The target is an HTH cro/C1-type domain-containing protein from Vibrio.

Target sequence: MQPNNVNALPSSSDLTSSSTCQLINELRSKRNRINMSQEDLASFCDTSASHISKIENLRVVPRLDTFLRMCLALNVEVTILTR

Starting antibody Fv, numbered sequentially along each chain: VH: EVQLQQSGPELVKPGASVKMSCKASGYTFTDHTMHWVKQKPGQGLEWIGYILLSTGSTKYNEKFKGKATLTSDKSSSTAYMELSSLTSEDSAVYYCARLPPNVYWGQGTLVTVSA VL: DIVMTQSPATLSVTPGDRVSLSCRASQSIRKLLHWYRQKSHESPRLLIKYASRLESGIPSRFSGSGSGSDFTLSINSVEPEDVGVYYCQNLYDYPPTFGSGTKLEIK

Here is the predicted structure of the unmutated complex.
Amino acid sequence: MQPNNVNALPSSSDLTSSSTCQLINELRSKRNRINMSQEDLASFCDTSASHISKIENLRVVPRLDTFLRMCLALNVEVTILTR
Amino acid sequence: EVQLQQSGPELVKPGASVKMSCKASGYTFTDHTMHWVKQKPGQGLEWIGYILLSTGSTKYNEKFKGKATLTSDKSSSTAYMELSSLTSEDSAVYYCARLPPNVYWGQGTLVTVSA
Amino acid sequence: DIVMTQSPATLSVTPGDRVSLSCRASQSIRKLLHWYRQKSHESPRLLIKYASRLESGIPSRFSGSGSGSDFTLSINSVEPEDVGVYYCQNLYDYPPTFGSGTKLEIK
Repeated sequence: MQPNNVNALPSSSDLTSSSTCQLINELRSKRNRINMSQEDLASFCDTSASHISKIENLRVVPRLDTFLRMCLALNVEVTILTR
Repeated sequence: EVQLQQSGPELVKPGASVKMSCKASGYTFTDHTMHWVKQKPGQGLEWIGYILLSTGSTKYNEKFKGKATLTSDKSSSTAYMELSSLTSEDSAVYYCARLPPNVYWGQGTLVTVSA
Repeated sequence: DIVMTQSPATLSVTPGDRVSLSCRASQSIRKLLHWYRQKSHESPRLLIKYASRLESGIPSRFSGSGSGSDFTLSINSVEPEDVGVYYCQNLYDYPPTFGSGTKLEIK
């Protein structure tokens, strides 16, 4: 009785948030600036180039571990600012 | 063309410190990390650590904590490594390198520790 | 630390031979492994990235295979210029450790 809501809830609202889109677009910009291919980024992240393409086109939300490996590959440091 | 030009050979005494340099050209220095690798004569390669050139943040192989200190100067596009409290075990060639995905190596700096 | 074990330590071959160099990781590193060649008095040079992808400018006689913990570098027809020490490197986790090396020499 809940065939479609399980897949829609985790992906649709979080992917389109302004902050999520901004972070992904900044990583895409960094990848282009250092001339790294989607294939190389995918290899470092242990995933497919198709999956990287979907992330960069805002079609899917990466898992946190994938996001962090993308940051490592792209020489991007991640920090949490509290208070 | 990307180049990593390292400083010349060093002959130093036990107990002293040495600071070597790695000058980068042909790319945007702060977009990348700089790695350092040790190779004792006739032996294999040992990863020392990296410095993230945008922030100065470092990561060290535990074996080299307290031995090696990594720094950089963004204005001169130069990374540095200082080795302290030198012993004969520190006699080696030391490389700076940009590691994956675009791999470039410096020519190496020979350090000889001799009493 | 992930230990990278290379065998054999030395390999003496005749030009034209097909050779295989082994690298074994102490745990799975998936495909996150690079192969380098270091000629005498030179810096290491990247040959194979991510276990199997040939680096630009490297002759096609070089190939790489493997996944998980067992990896192989192959040279299908050794040439005299292939003399040197070959290293594998773990890219899966820090420290990104190197193998002890395989020395390739021409008999």

All structures and outcomes here come from a prediction model rather than from measurement, so real binding may differ.

## Design 1

Heavy S57Y+N102Y ranked worse than the starting design, the first incumbent. Heavy S57 had hydrogen-bonded to target E77, whereas tyrosine only rested against it. Heavy Y102 exchanged a faint contact with target I34 for one with N35. Losing a small hydroxyl well placed for the carboxylate may have mattered, though the substitutions were not tested apart.

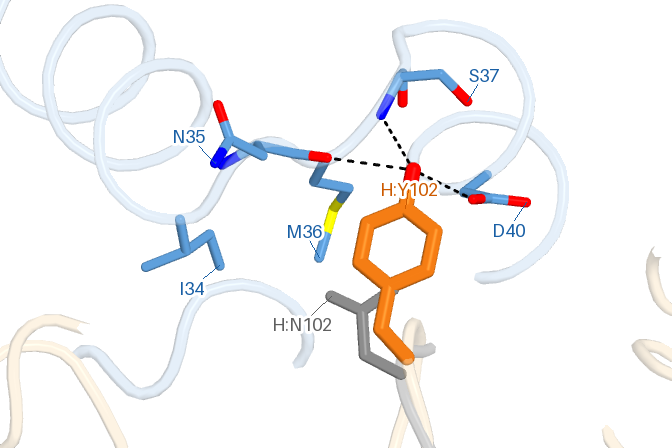
Heavy N102Y near target I34, N35 and M36, with the old side chain gray, the new one orange and target residues blue. The close-ups each come from a single predicted structure, whose polar contacts are dashed; some don't hold up in repeat predictions, and the text doesn't count them.

## Design 2

Heavy D31E+N102H left predicted binding essentially unchanged. The longer glutamate kept the salt bridge to target R33 and added one to K30, but gave up packing against K30 and I34. Heavy H102 hydrogen-bonded to the target N35 backbone. Gains and losses may have cancelled, and the incumbent stayed.

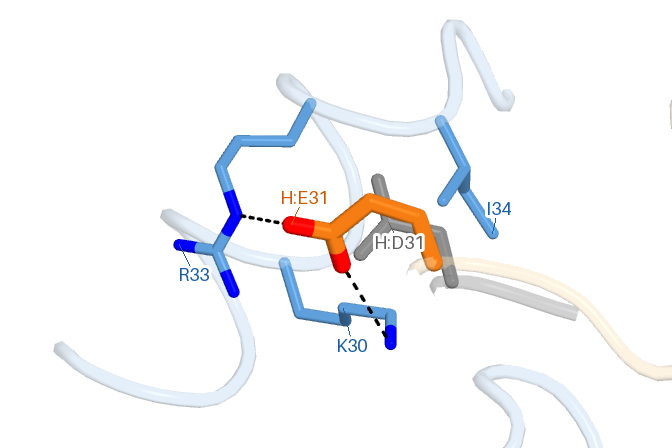
Heavy D31E beside target K30, R33 and I34.

## Design 3

Heavy S54Q was predicted to be harmless, though not helpful. Neither serine nor glutamine made lasting contact with the target from this CDR-H2 position, which probably explains the indifference. Serine was retained.

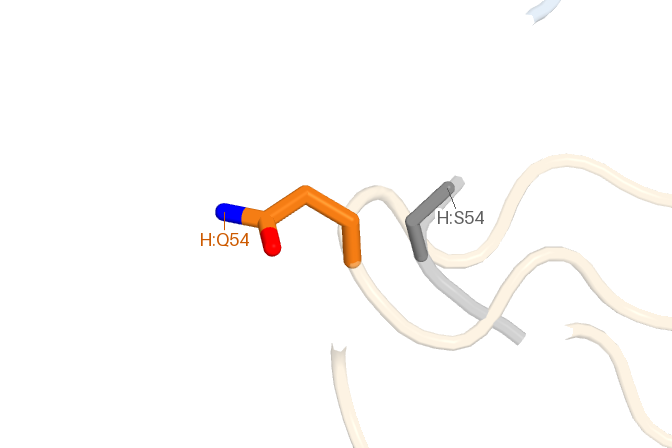
Heavy S54Q, with no target residue close enough to draw.

## Design 4

Light Y50F+P96Y ranked better and became the incumbent. In CDR-L2, phenylalanine kept the tyrosine's packing against target S43 and F44 and also reached D40. The discarded hydroxyl had shown no hydrogen bond to the target, so a plain aromatic ring may suit this helix face. Light Y96 brushed target L72, where proline had made no lasting contact. Either substitution could have contributed.

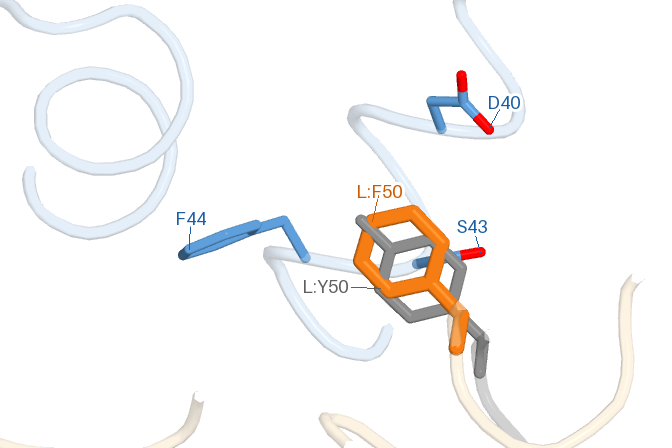
Light Y50F beside target D40, S43 and F44.

## Design 5

With heavy T55S, predicted binding stayed about level. Serine preserved the hydrogen bond to target E77, suggesting that the hydroxyl mattered more than threonine's methyl group. Light R53 lost its packing against target D40 at no evident cost. The incumbent was kept.

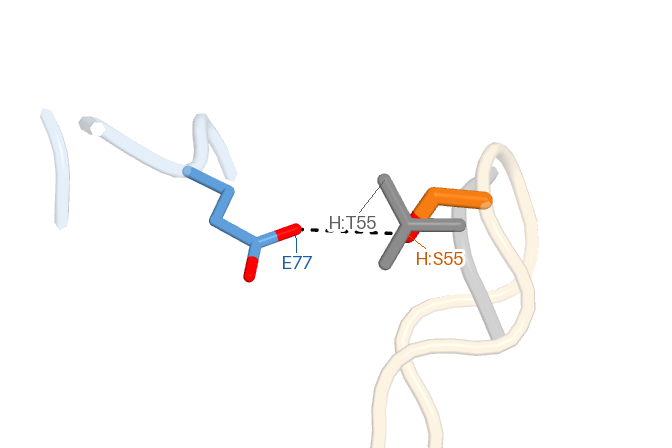
Heavy T55S beside target E77.

## Design 6

Heavy S54Q+T55S ranked about the same as the incumbent, as each substitution had alone. Heavy Q54 still found no partner, and heavy S55 still hydrogen-bonded to target E77. Light R53 lost a hydrogen bond to the target E39 backbone. Neither substitution was carried forward.

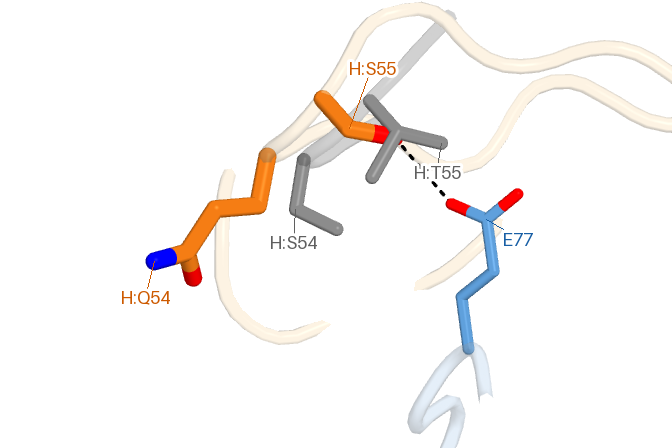
Heavy S54Q+T55S with target E77.

## Design 7

Light L32E was predicted to be very harmful. The CDR-L1 leucine had lain against target F44, a natural pairing of hydrophobic side chains. With glutamate, the model could not place the antibody reliably, so no new contacts could be read. A likely cause is the cost of stripping water from a charged group next to an aromatic ring.

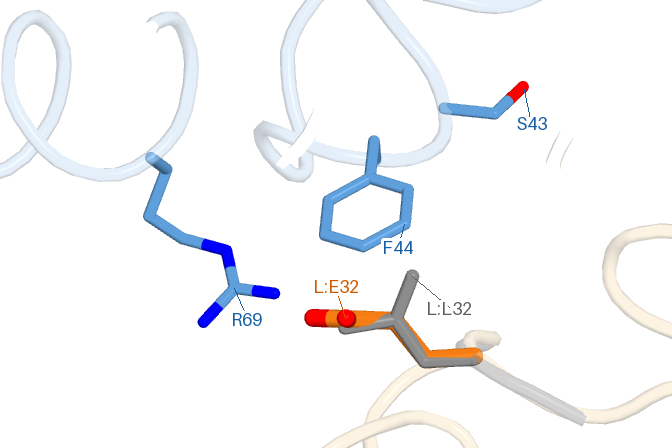
Light L32E laid onto the incumbent's pose, near target S43, F44 and R69.

## Design 8

Light R53Y+Y96L reduced predicted binding. Light R53 had formed salt bridges with target E39 and D40 and hydrogen bonds with S43 and the E39 backbone. Neutral tyrosine kept only a glancing contact with S43. Light L96 lost the faint contact with target L72, while the light Y92 backbone gained a hydrogen bond to target R69. Removing a positive charge from an acidic patch seems the likelier cause, but it was not isolated.

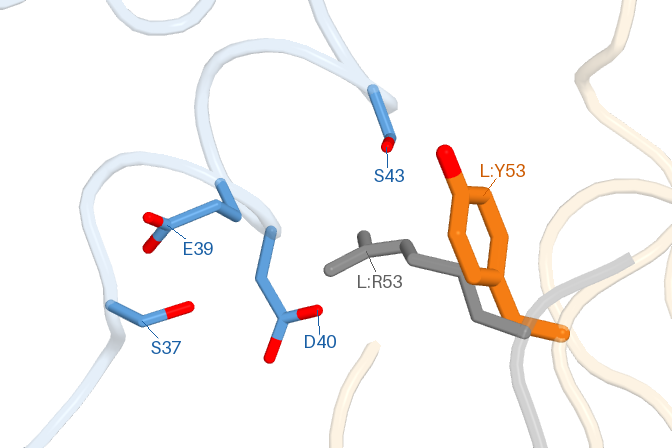
Light R53Y beside target E39, D40 and S43.

## Design 9

Heavy P101K+N102L ranked far worse. In CDR-H3, proline had nestled against target M36 and D40. Lysine kept only M36 and formed no salt bridge with the nearby aspartate, and heavy L102 merely grazed target I34. Hydrogen bonds from heavy T55 to target E77 and from light R53 to the target E39 backbone also disappeared. An unpaired charge beside methionine may have been costly, though the leucine could share the blame.

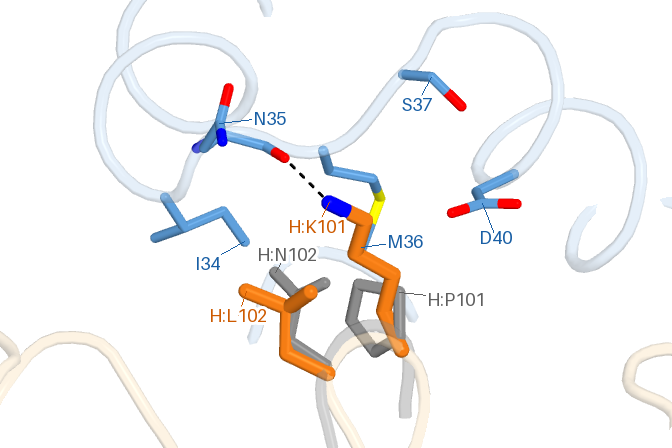
Heavy P101K+N102L near target I34, M36 and D40.

## Design 10

Predicted binding fell with heavy L52Q+light Y96R. Heavy L52 had lain across target N75 and E77, and glutamine replaced that packing with a hydrogen bond to the N75 backbone. Light R96 made no lasting contact. Heavy D31 moved against target R33, losing its packing with K30 and I34 and a backbone hydrogen bond to N75. The new polar contact apparently could not offset these losses.

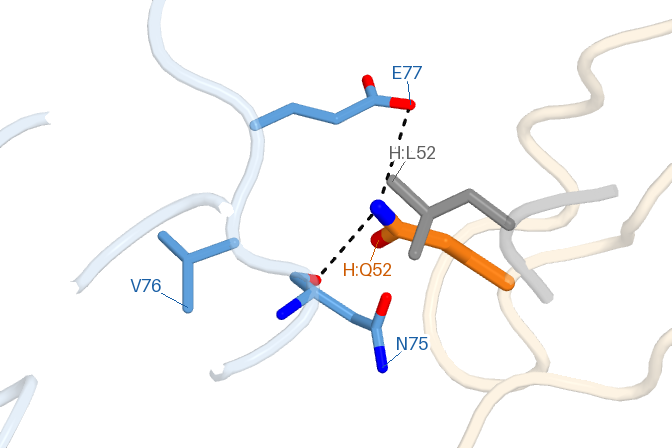
Heavy L52Q beside target N75, V76 and E77.

## Design 11

Heavy I51L+P101T improved predicted binding, and both were carried forward. Threonine held on to target M36, gave up D40 and hydrogen-bonded to the A73 backbone, which proline, having no donor, cannot do. Heavy T33 also gained a hydrogen bond to target N75. Heavy position 51 made no lasting target contact before or after, so threonine offers the more direct explanation, although leucine may have helped by adjusting CDR-H2.

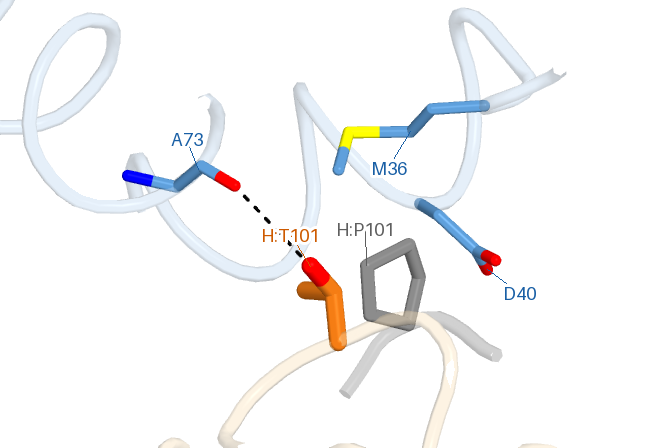
Heavy P101T beside target M36, D40 and A73.

## Design 12

Heavy P100W made little difference to the ranking and was not kept. Proline had touched target F44, and tryptophan extended this to L72 and A73, with a hydrogen bond to the L72 backbone. The light L91 and Y92 backbones gained hydrogen bonds to target R69. However, heavy T101 traded its bond to target A73 for packing against D40, from which light F50 and R53 lost their packing. The large ring seems to have redistributed contacts without net benefit.

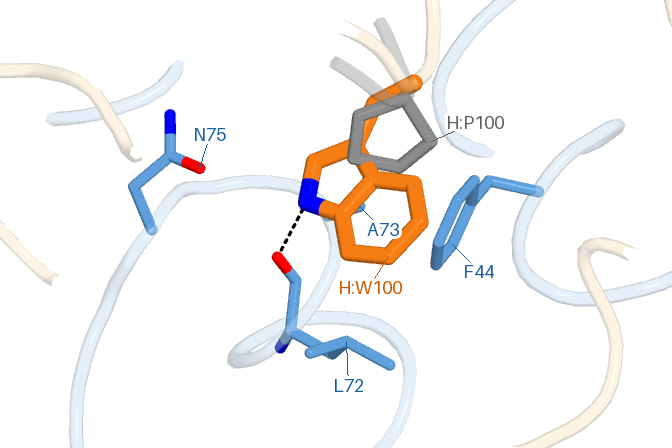
Heavy P100W among target F44, L72, A73 and N75.

## Design 13

Heavy L52K+L99I sharply reduced predicted binding. Lysine lay against target N75 and E77 as leucine had, but formed no salt bridge with the glutamate. Heavy I99 lost a marginal contact with target N75, and heavy T101 lost its bond to the target A73 backbone. These changes hardly explain so large a drop. Together with Design 10, they hint that heavy position 52 prefers a nonpolar side chain, though both designs carried a second substitution.

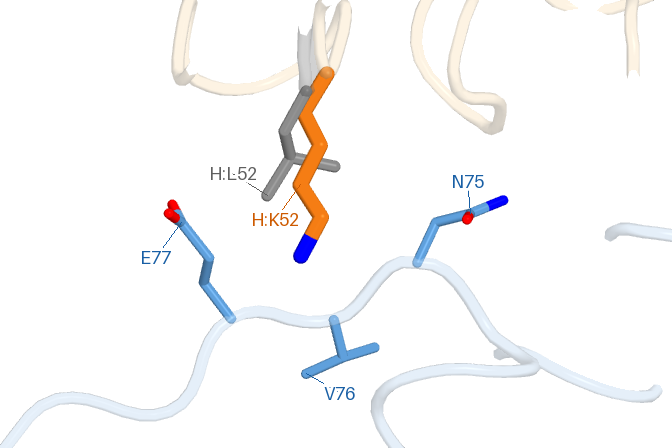
Heavy L52K beside target N75, V76 and E77.

## Design 14

Heavy L53T was predicted to be helpful and became the incumbent. Leucine had made no lasting contact, whereas threonine hydrogen-bonded to target N75 through both side chain and backbone. Heavy S54 and the heavy T30 backbone also bonded to N75, and heavy Y50 settled against target L72. In exchange, heavy D31 lost its backbone bonds to target K30 and N75, and heavy L52 slipped off N75. A small polar residue probably let the loops gather around the asparagine, which can both donate and accept hydrogen bonds.

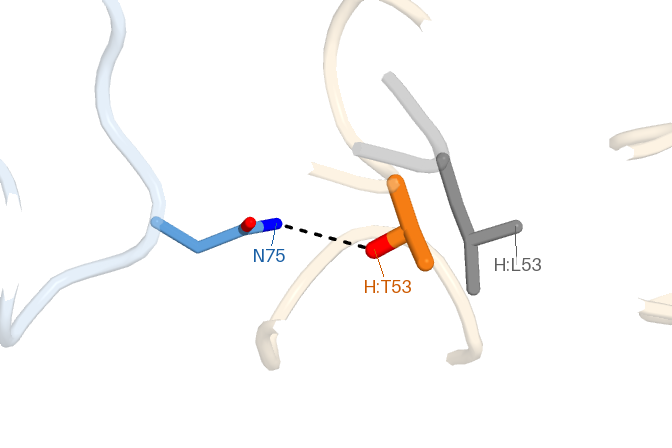
Heavy L53T beside target N75.

## Design 15

Heavy P100K+light F50Y ranked much worse. Lysine stayed against target F44 and hydrogen-bonded to N75 and the L72 backbone, while light Y50 touched target S43 and F44 just as phenylalanine had. The backbone bonds from heavy T30 and T53 to target N75 were lost, along with the contact between heavy Y50 and target L72. Lysine may have disturbed the N75 network or placed a charge in a nonpolar spot, but its share of the loss is uncertain.

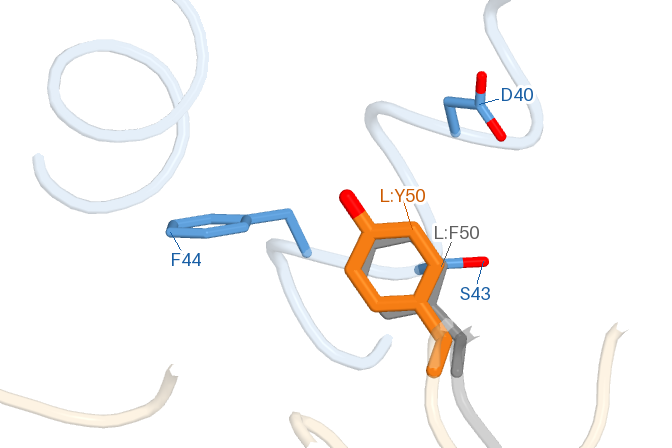
Light F50Y beside target D40, S43 and F44.

## Design 16

Heavy T55K+T101W was predicted to be strongly harmful. Heavy T55 had touched and hydrogen-bonded to target E77, but lysine failed to engage it despite the opposite charge. Heavy T101 had by then been resting against target M36 and D40. Tryptophan kept both, spread onto I34, N35 and F44, and hydrogen-bonded to D40. Either that broader contact could not make up for losing the hydroxyl at E77, or the bulky ring was itself a poor fit.

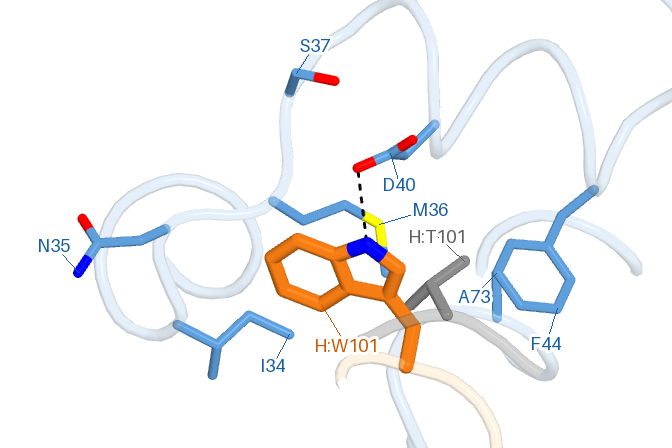
Heavy T101W among target I34, N35, M36, D40 and F44.

## Design 17

Predicted binding dropped steeply with heavy T55I+S57R. Both hydroxyls that had bonded to target E77 were gone. Isoleucine only skimmed the glutamate, although arginine formed a salt bridge with it. Heavy N102 gained a bond to the target I34 backbone, but the heavy T30 and T53 backbones let go of target N75, and heavy Y50 left target L72. Short hydrogen bonds to E77 may position CDR-H2 better than a long, flexible arginine can.

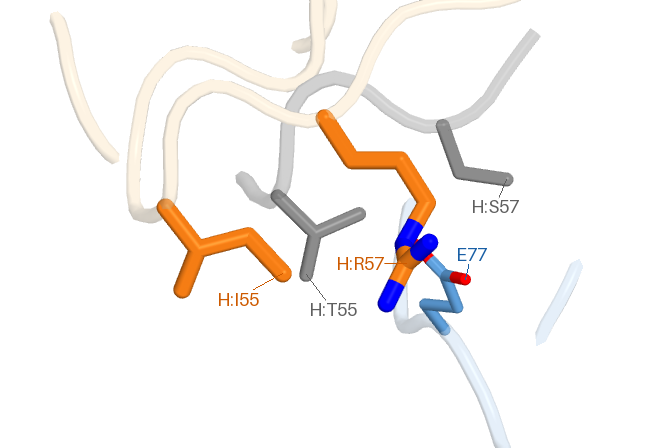
Heavy T55I+S57R beside target E77.

## Design 18

Heavy S54L+light F50Y ranked worse. Heavy S54, idle in Design 3, had since acquired a hydrogen bond to the target N75 backbone, and leucine left only a weak touch. Light Y50 kept target S43 and F44, while light R53 lost its packing against target D40. Both designs that restored this tyrosine fared worse, which fits a preference for phenylalanine without establishing it.

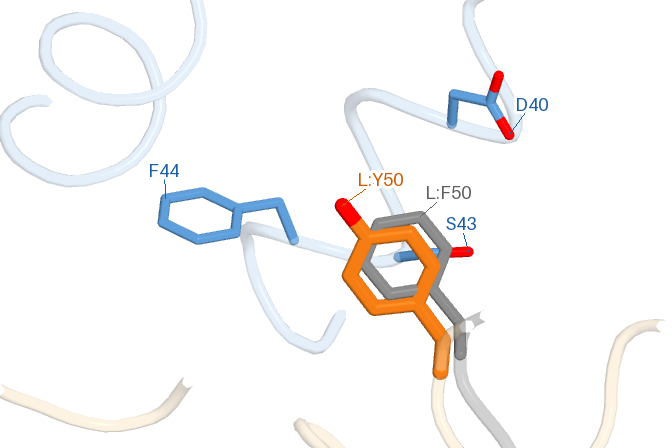
Light F50Y near target D40, S43 and F44.

## The best design and what the target favors

Design 14 was the best overall, carrying heavy I51L+L53T+P101T and light Y50F+P96Y. It ranked far better than the start, and the model was confident in its interface.

Final sequence: VH: EVQLQQSGPELVKPGASVKMSCKASGYTFTDHTMHWVKQKPGQGLEWIGYLLTSTGSTKYNEKFKGKATLTSDKSSSTAYMELSSLTSEDSAVYYCARLPTNVYWGQGTLVTVSA VL: DIVMTQSPATLSVTPGDRVSLSCRASQSIRKLLHWYRQKSHESPRLLIKFASRLESGIPSRFSGSGSGSDFTLSINSVEPEDVGVYYCQNLYDYPYTFGSGTKLEIK

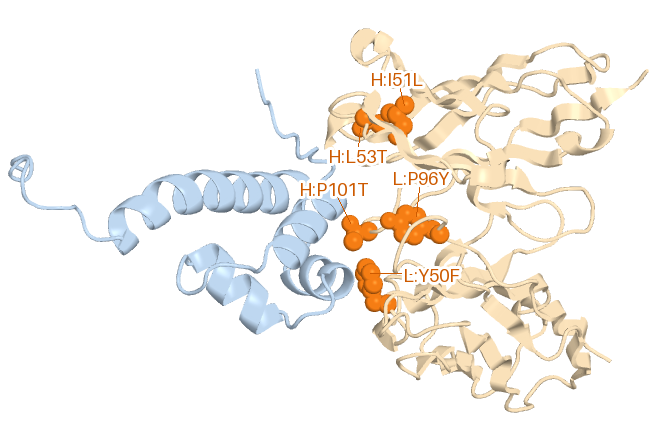
The final complex, with the target pale blue, the binder pale orange and side chains that differ from the start as orange spheres.

Around target N75 and E77, the predictions favor small hydroxyl side chains: threonine at heavy 53, serine at heavy 54 and 57, and threonine or serine at heavy 55, with heavy T33 nearby and a nonpolar leucine at heavy 52. Heavy L53T was the only improvement traced to a single substitution.

Target F44 appears to want hydrophobic neighbors, supplied by light L32, light F50 and heavy P100, where tryptophan was also tolerated. The compact heavy T101 suited target M36 and D40. Light Y96 arrived with an improvement, but its own role remained unclear.

Charges were favored where they had partners: light K49 and R53 at the target's acidic E39 and D40, light R30 at target D46, and an acidic residue at heavy 31 facing target R33.

The predictions argue against putting charge beside target F44, removing light R53, or replacing the hydroxyls at target E77 with large side chains. Every design that introduced lysine ranked far worse, although each carried another substitution. Extra contacts alone were a poor guide, especially when the hydrogen bonds around target N75 and E77 were given up for them.